# Minibinder variants against an anti-sigma factor antagonist

The target was an anti-sigma factor antagonist from Streptomycetaceae.

Target sequence: MSDDATDTTPRIHRHTDGSSTLVTLGGEVDVLTAPGVSAALDALTGADRPDIVVDLRPVEFIDCSGLSALVRARRRAEEHSGRVRLVCRDEFTLRTLRATRLTRSFTILPDWPEPAA

Starting binder sequence: QMYIKPSETYKNDDGNTISLLVVLIQDDDDPGSYEKVATAKIKTKDGKVEKVLLVSDLELPEDASEEEIEEALDEAAEEYFKELAGNPEGWRRV

Predicted structure:
Amino acid sequence: MSDDATDTTPRIHRHTDGSSTLVTLGGEVDVLTAPGVSAALDALTGADRPDIVVDLRPVEFIDCSGLSALVRARRRAEEHSGRVRLVCRDEFTLRTLRATRLTRSFTILPDWPEPAA
Amino acid sequence: QMYIKPSETYKNDDGNTISLLVVLIQDDDDPGSYEKVATAKIKTKDGKVEKVLLVSDLELPEDASEEEIEEALDEAAEEYFKELAGNPEGWRRV
């Protein structure tokens, strides 16, 4: 547990809208925070027919450990006849998804309706 | 198949950091062919952040052992770190 001034806990917000659950991630999703993201997604993807949308728009940085958590979530959801879709516009993240061959594994949307605010 | 090396962070005397994570992505159609993919975050002492993606090809035996894959990951991480650091002698793992 480092005492670096930039300690970042993953920001995870959940909102259910009809049959879909929106999971919004923020900050940095890396080796330090990805386990927390994966645990939160495990709680959702173990349900029957989970319909999960992971919103990556507020993410400042994501590395391959973060992407691995998303792959795990998709596999778990599909094992329960559900799905995981991504919301992403960030060019670096899209390039990383392409380089790791994940653009073919996910439905990636540029937008998702904001919760009532 | 995706094989992940644990993330490494390096710091130089100027307070700049490199955080580097490397994976090997095995080709679905050619089991001896991999891509080496690195995602890196470079943070300067003044708080600027640069995000870097590095990709190159790698061939391994189709029956490569766990140890051979781990060695390939270590070599890829060293190679990419040297590329990012420019002068690797001024950096230390933290």

All structures and binding outcomes here were computed predictions, and none was measured experimentally.

## L53A

The first variant placed alanine at binder L53, on strand 5, where leucine lay against target F92, R95, T96 and A99. It was predicted to bind far worse than the starting design, which remained the reference. The binder could no longer be placed on the target with confidence. Alanine was probably too short to cover this largely nonpolar helical patch.

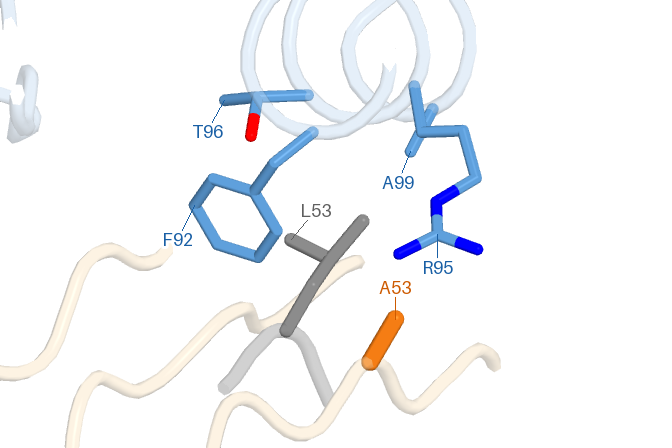
L53A beside target F92, R95, T96 and A99, with the old side chain gray, the new one orange and target residues blue. The close-ups each come from a single predicted structure, whose polar contacts are dashed; the text follows the consensus of the predictions, so the two can differ.

## L21S

Binder L21, on strand 3, touched target C64 and S65 and was swapped for serine. The swap was expected to enhance affinity greatly, and this variant became the reference. S21 met target D63 and C64 and hydrogen-bonded to the C64 backbone. Elsewhere, binder I4 reached target C64 and binder V37 reached target T100. The small polar side chain may have let the sheet settle closer while satisfying a backbone group.

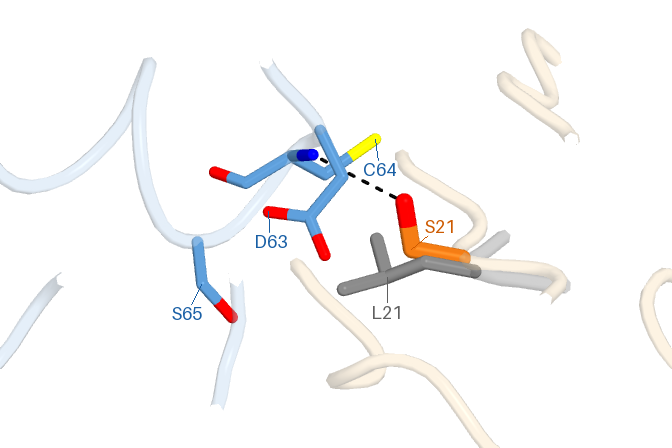
L21S with target D63, C64 and S65.

## M2V and D28S

This variant changed binder M2, which rested on target L102 from strand 1, and binder D28, a loop residue that grazed target R104. The pair was far inferior by the score and was dropped. Neither V2 nor S28 kept a stable contact, although binder T39 gained contact with target D63 and a hydrogen bond to the C64 backbone. Losing methionine's reach was a plausible cause, but the swaps were not tested separately.

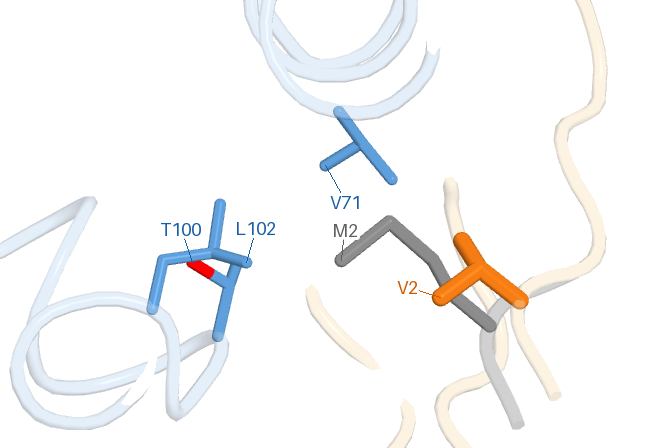
M2V with target V71, T100 and L102.

## S7Y

Tyrosine replaced binder S7, a loop residue next to target V31. The variant was predicted to bind far worse than the reference. Y7 touched target D30 and V31, and binder T39 met target D63, but binder K41 no longer lay against target E28. The ring may have nudged the binder out of its preferred position.

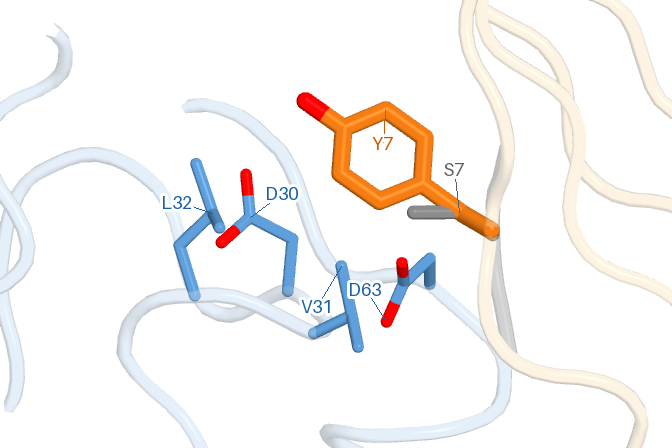
S7Y near target D30, V31, L32 and D63.

## S7W

The same binder serine, beside target V31, was swapped for tryptophan. This was expected to reduce affinity sharply, so S7 stayed. W7 still touched V31 and found no new partner. The contacts did not explain the loss, though both aromatic swaps suggested that this loop had little room for bulk.

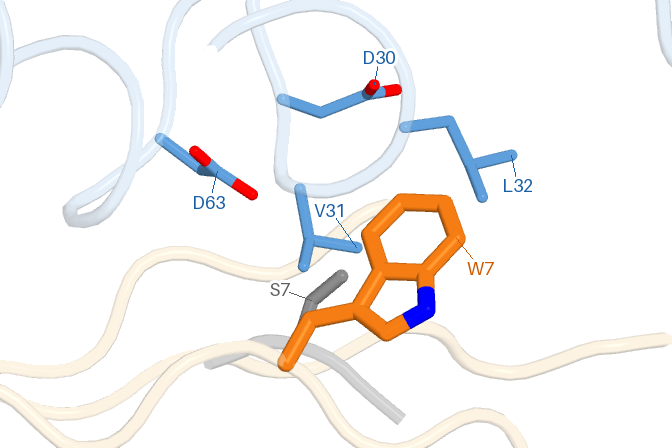
S7W near target D30, V31, L32 and D63.

## S7R and L53V

Arginine replaced binder S7, next to target V31, while valine replaced binder L53, which spanned target F92, R95, T96 and A99. By the score, the result was far inferior to the reference. R7 kept V31 and formed a salt bridge with target D30, whereas V53 retained only F92. The shorter side chain probably uncovered part of the helical patch, though a large residue at position 7 could also have contributed.

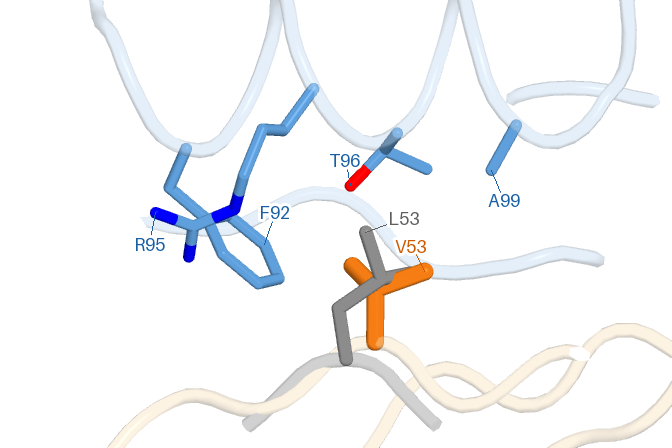
L53V against target F92, R95, T96 and A99.

## K41R and L53E

Binder K41, on strand 4, lay along target F61 and formed a salt bridge with E28. It became arginine, while binder L53, on the target patch around F92, became glutamate. Predicted binding was far worse, and the reference was kept. No reliable arrangement of the complex emerged. Burying a carboxylate against a nonpolar surface was the likelier problem, although this variant alone could not show that.

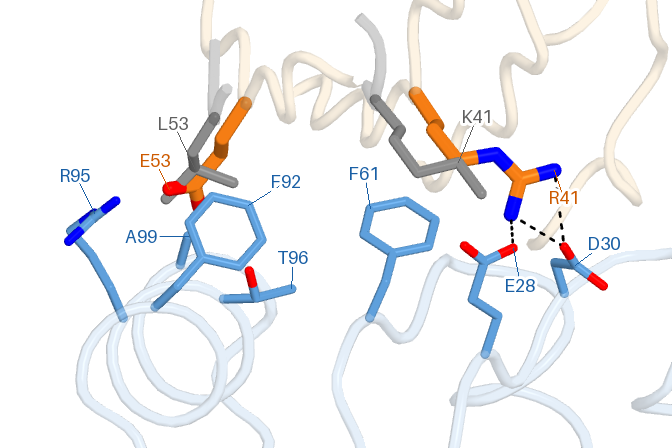
K41R and L53E with target E28, D30, F61, F92, R95, T96 and A99.

## E35F and K41F

Two binder residues on strand 4 became phenylalanine: E35, which formed a salt bridge with target R101, and K41, which formed one with target E28 and also touched F61. Together the swaps were expected to reduce affinity greatly and were discarded. F35 leaned on R101 and F41 on F61, but both salt bridges were gone, and binder K51 lost contact with F61. Aromatic contact apparently could not replace the charge pairing.

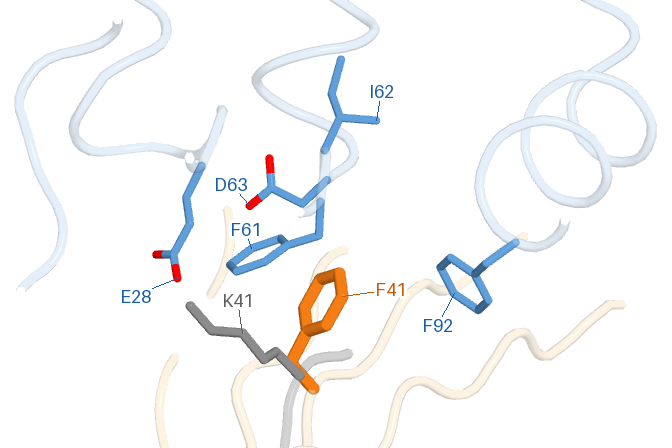
K41F with target E28, F61, I62, D63 and F92.

## L53Q

Glutamine took the place of binder L53 against target F92, R95, T96 and A99. The variant was predicted to bind far worse, so leucine stayed. Q53 kept F92 and R95 and hydrogen-bonded to T96, but lost A99. Binder T39 also picked up target F61, D63 and F92. These additions seemingly did not repay the cost of putting a polar amide in a site suited to leucine.

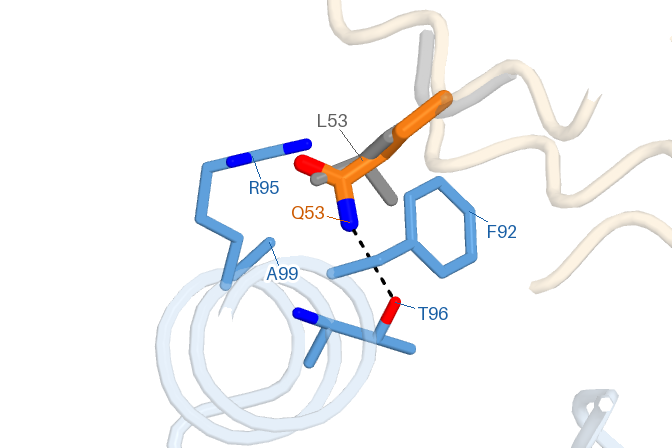
L53Q against target F92, R95, T96 and A99.

## K51Y and L53K

On strand 5, binder K51 hydrogen-bonded to the backbone of target E60 and lay across F61 and F92. It was swapped for tyrosine, and binder L53, on the adjoining helical patch, for lysine. The combination proved far inferior to the reference by the score. The binder's placement was too uncertain to assign contacts. A positive charge on the nonpolar patch near target R95 was a likely liability, as was removing the lysine at 51.

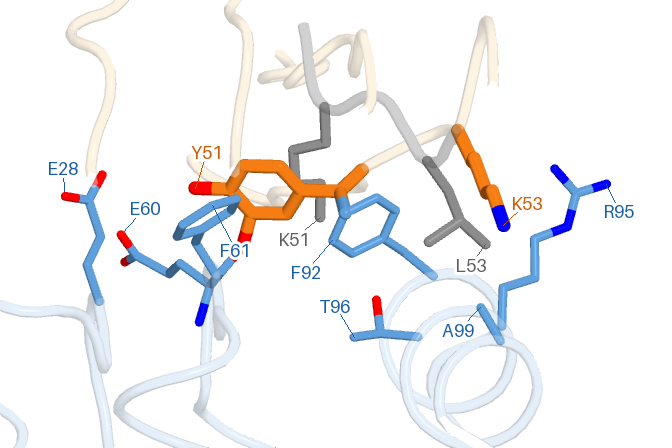
K51Y and L53K with target E28, E60, F61, F92, R95, T96 and A99.

## V23M and I25V

Both swaps lay on strand 3, where binder V23 touched target C64 and binder I25 touched target T100 and R101. This variant was predicted to bind better and became the reference. M23 kept C64 and extended to target L67 and T100, while V25 preserved the isoleucine's contacts. Binder D27 gained a salt bridge with target R101. Methionine may have filled space that valine could not reach, but the gain belonged to the pair.

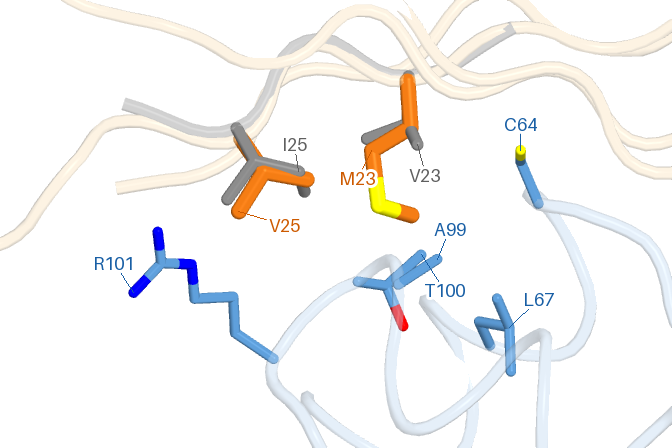
V23M and I25V with target C64, L67, A99, T100 and R101.

## K51G

Glycine replaced binder K51, which reached the backbone of target E60 and the rings of F61 and F92. The swap was expected to reduce affinity and was not kept. G51 only brushed the two phenylalanines, and the hydrogen bond disappeared. Binder T39 gained contact with target D63, and binder K41 a salt bridge with target D30. Lysine probably contributed through both its aliphatic stem and its amino group, and glycine may also have loosened the strand.

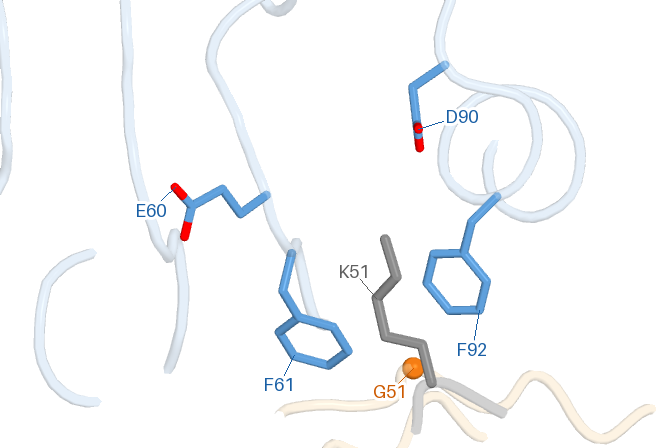
K51G with target E60, F61, D90 and F92.

## M2F and I4K

On strand 1, binder M2, touching target L102, became phenylalanine, and binder I4, touching target C64, became lysine. The variant was inferior by the score, leaving the reference unchanged. F2 met target S68 instead of L102, while K4 lay against C64 and S68. Either the lost nonpolar contact or the new charge beside C64 could have been responsible.

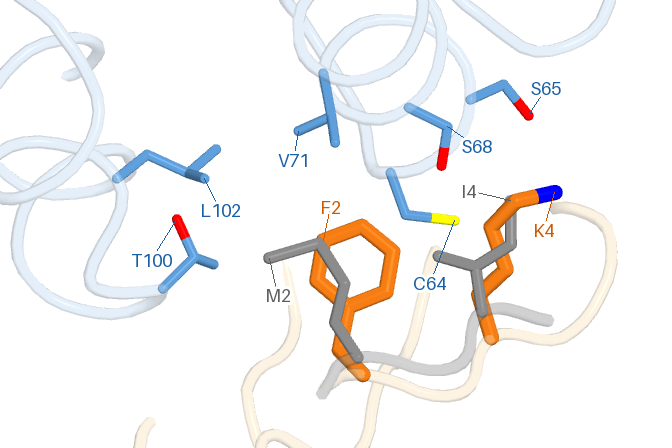
M2F and I4K with target C64, S65, S68, V71, T100 and L102.

## T39I

Binder T39, on strand 4, made only glancing contact with target F61, I62, D63, C64 and T96, and was swapped for isoleucine. The change was expected to enhance affinity and was carried into the reference. I39 sat firmly against F61, D63, C64 and T96, although binder V37 lost target A99. Isoleucine kept the beta-branching that suits a strand, and its larger nonpolar surface probably filled a gap.

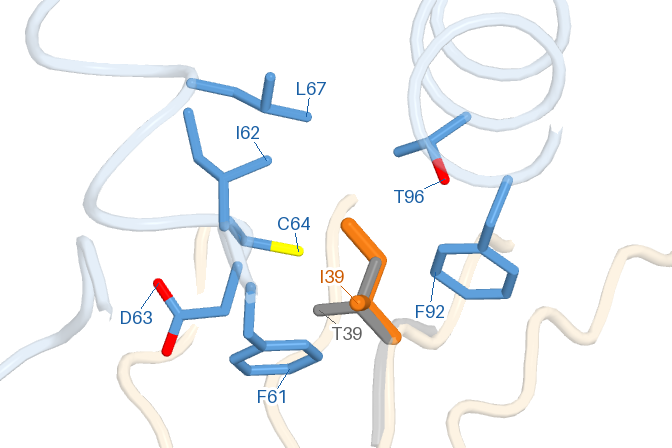
T39I among target F61, I62, D63, C64, L67, F92 and T96.

## S21R and D27W

Arginine replaced binder S21, which touched target D63 and hydrogen-bonded to the C64 backbone. Tryptophan replaced binder D27, a loop residue in a salt bridge with target R101. The variant was predicted to bind far worse than the reference. R21 formed a salt bridge with D63 but lacked the backbone hydrogen bond, and W27 touched R101 without pairing its charge. Binder I4, P6 and M23 lost target S68, V31 and L67, respectively, which suggested that the added bulk pushed the surfaces apart.

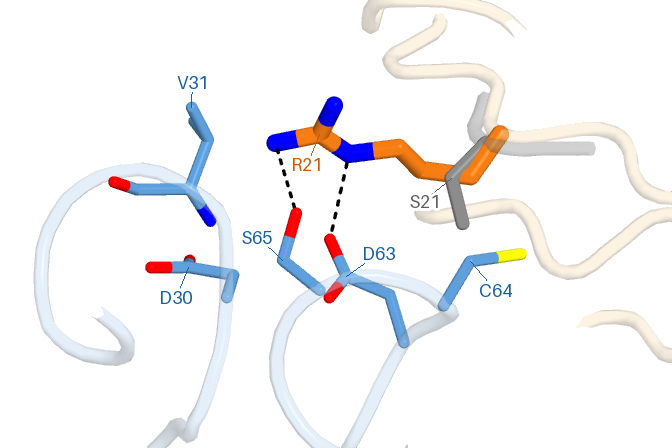
S21R with target D30, V31, D63, C64 and S65.

## K41R

Binder K41, which paired with target E28 and lay along F61, was swapped for arginine on its own. Predicted binding was about the same, and the reference kept lysine. R41 preserved both partners and added a salt bridge with target D30, perhaps too exposed to solvent to help. This also pointed to L53E as the harmful swap in the earlier pair, although the reference had since changed.

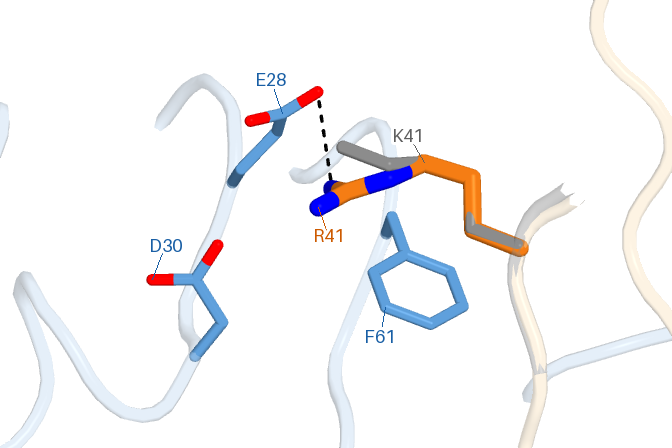
K41R with target E28, D30 and F61.

## L21S, V23M, I25V and T39I together

The best design carried these four swaps. It was predicted to bind far better than the starting design, with a confidently modelled interface.

Final binder sequence: QMYIKPSETYKNDDGNTISLSVMLVQDDDDPGSYEKVAIAKIKTKDGKVEKVLLVSDLELPEDASEEEIEEALDEAAEEYFKELAGNPEGWRRV

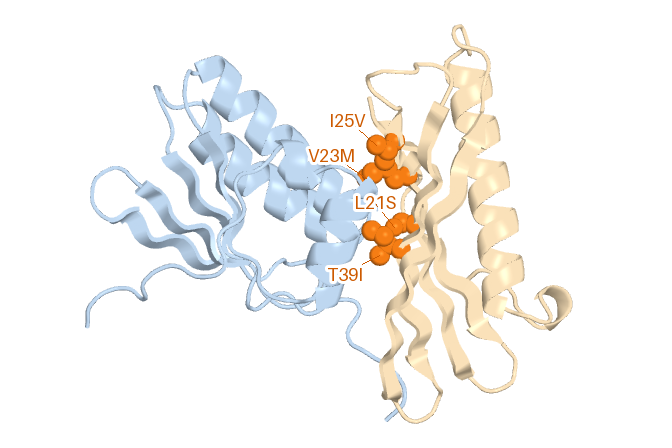
The whole final complex, with the target pale blue, the binder pale orange and side chains that differ from the start as orange spheres.

## What the predictions favored

Binder strands 3 to 5 carried most of the interface, and the predictions favored well-fitted nonpolar side chains at its center. Leucine at 53 covered target F92, R95, T96 and A99, and isoleucine at 39 sat among target F61, C64 and T96. Methionine at 23, introduced with valine at 25, reached target L67 and T100. Position 21 favored a small hydrogen-bonding residue, serine, against the target C64 backbone.

Around that center, the favored design kept complementary charges: binder D27 and E35 for target R101, and lysine or arginine at 41 for target E28. Binder K51 linked the target E60 backbone with F61 and F92, while binder M2 and I4 supplied nonpolar contact near target L102 and C64.

The predictions disfavored shorter, polar or charged residues at binder position 53, large aromatics at 7 and glycine at 51. Paired swaps that traded salt bridges for aromatic rings or replaced M2 also fared poorly. An added hydrogen bond or salt bridge did not by itself ensure better predicted binding, especially when existing contacts were given up.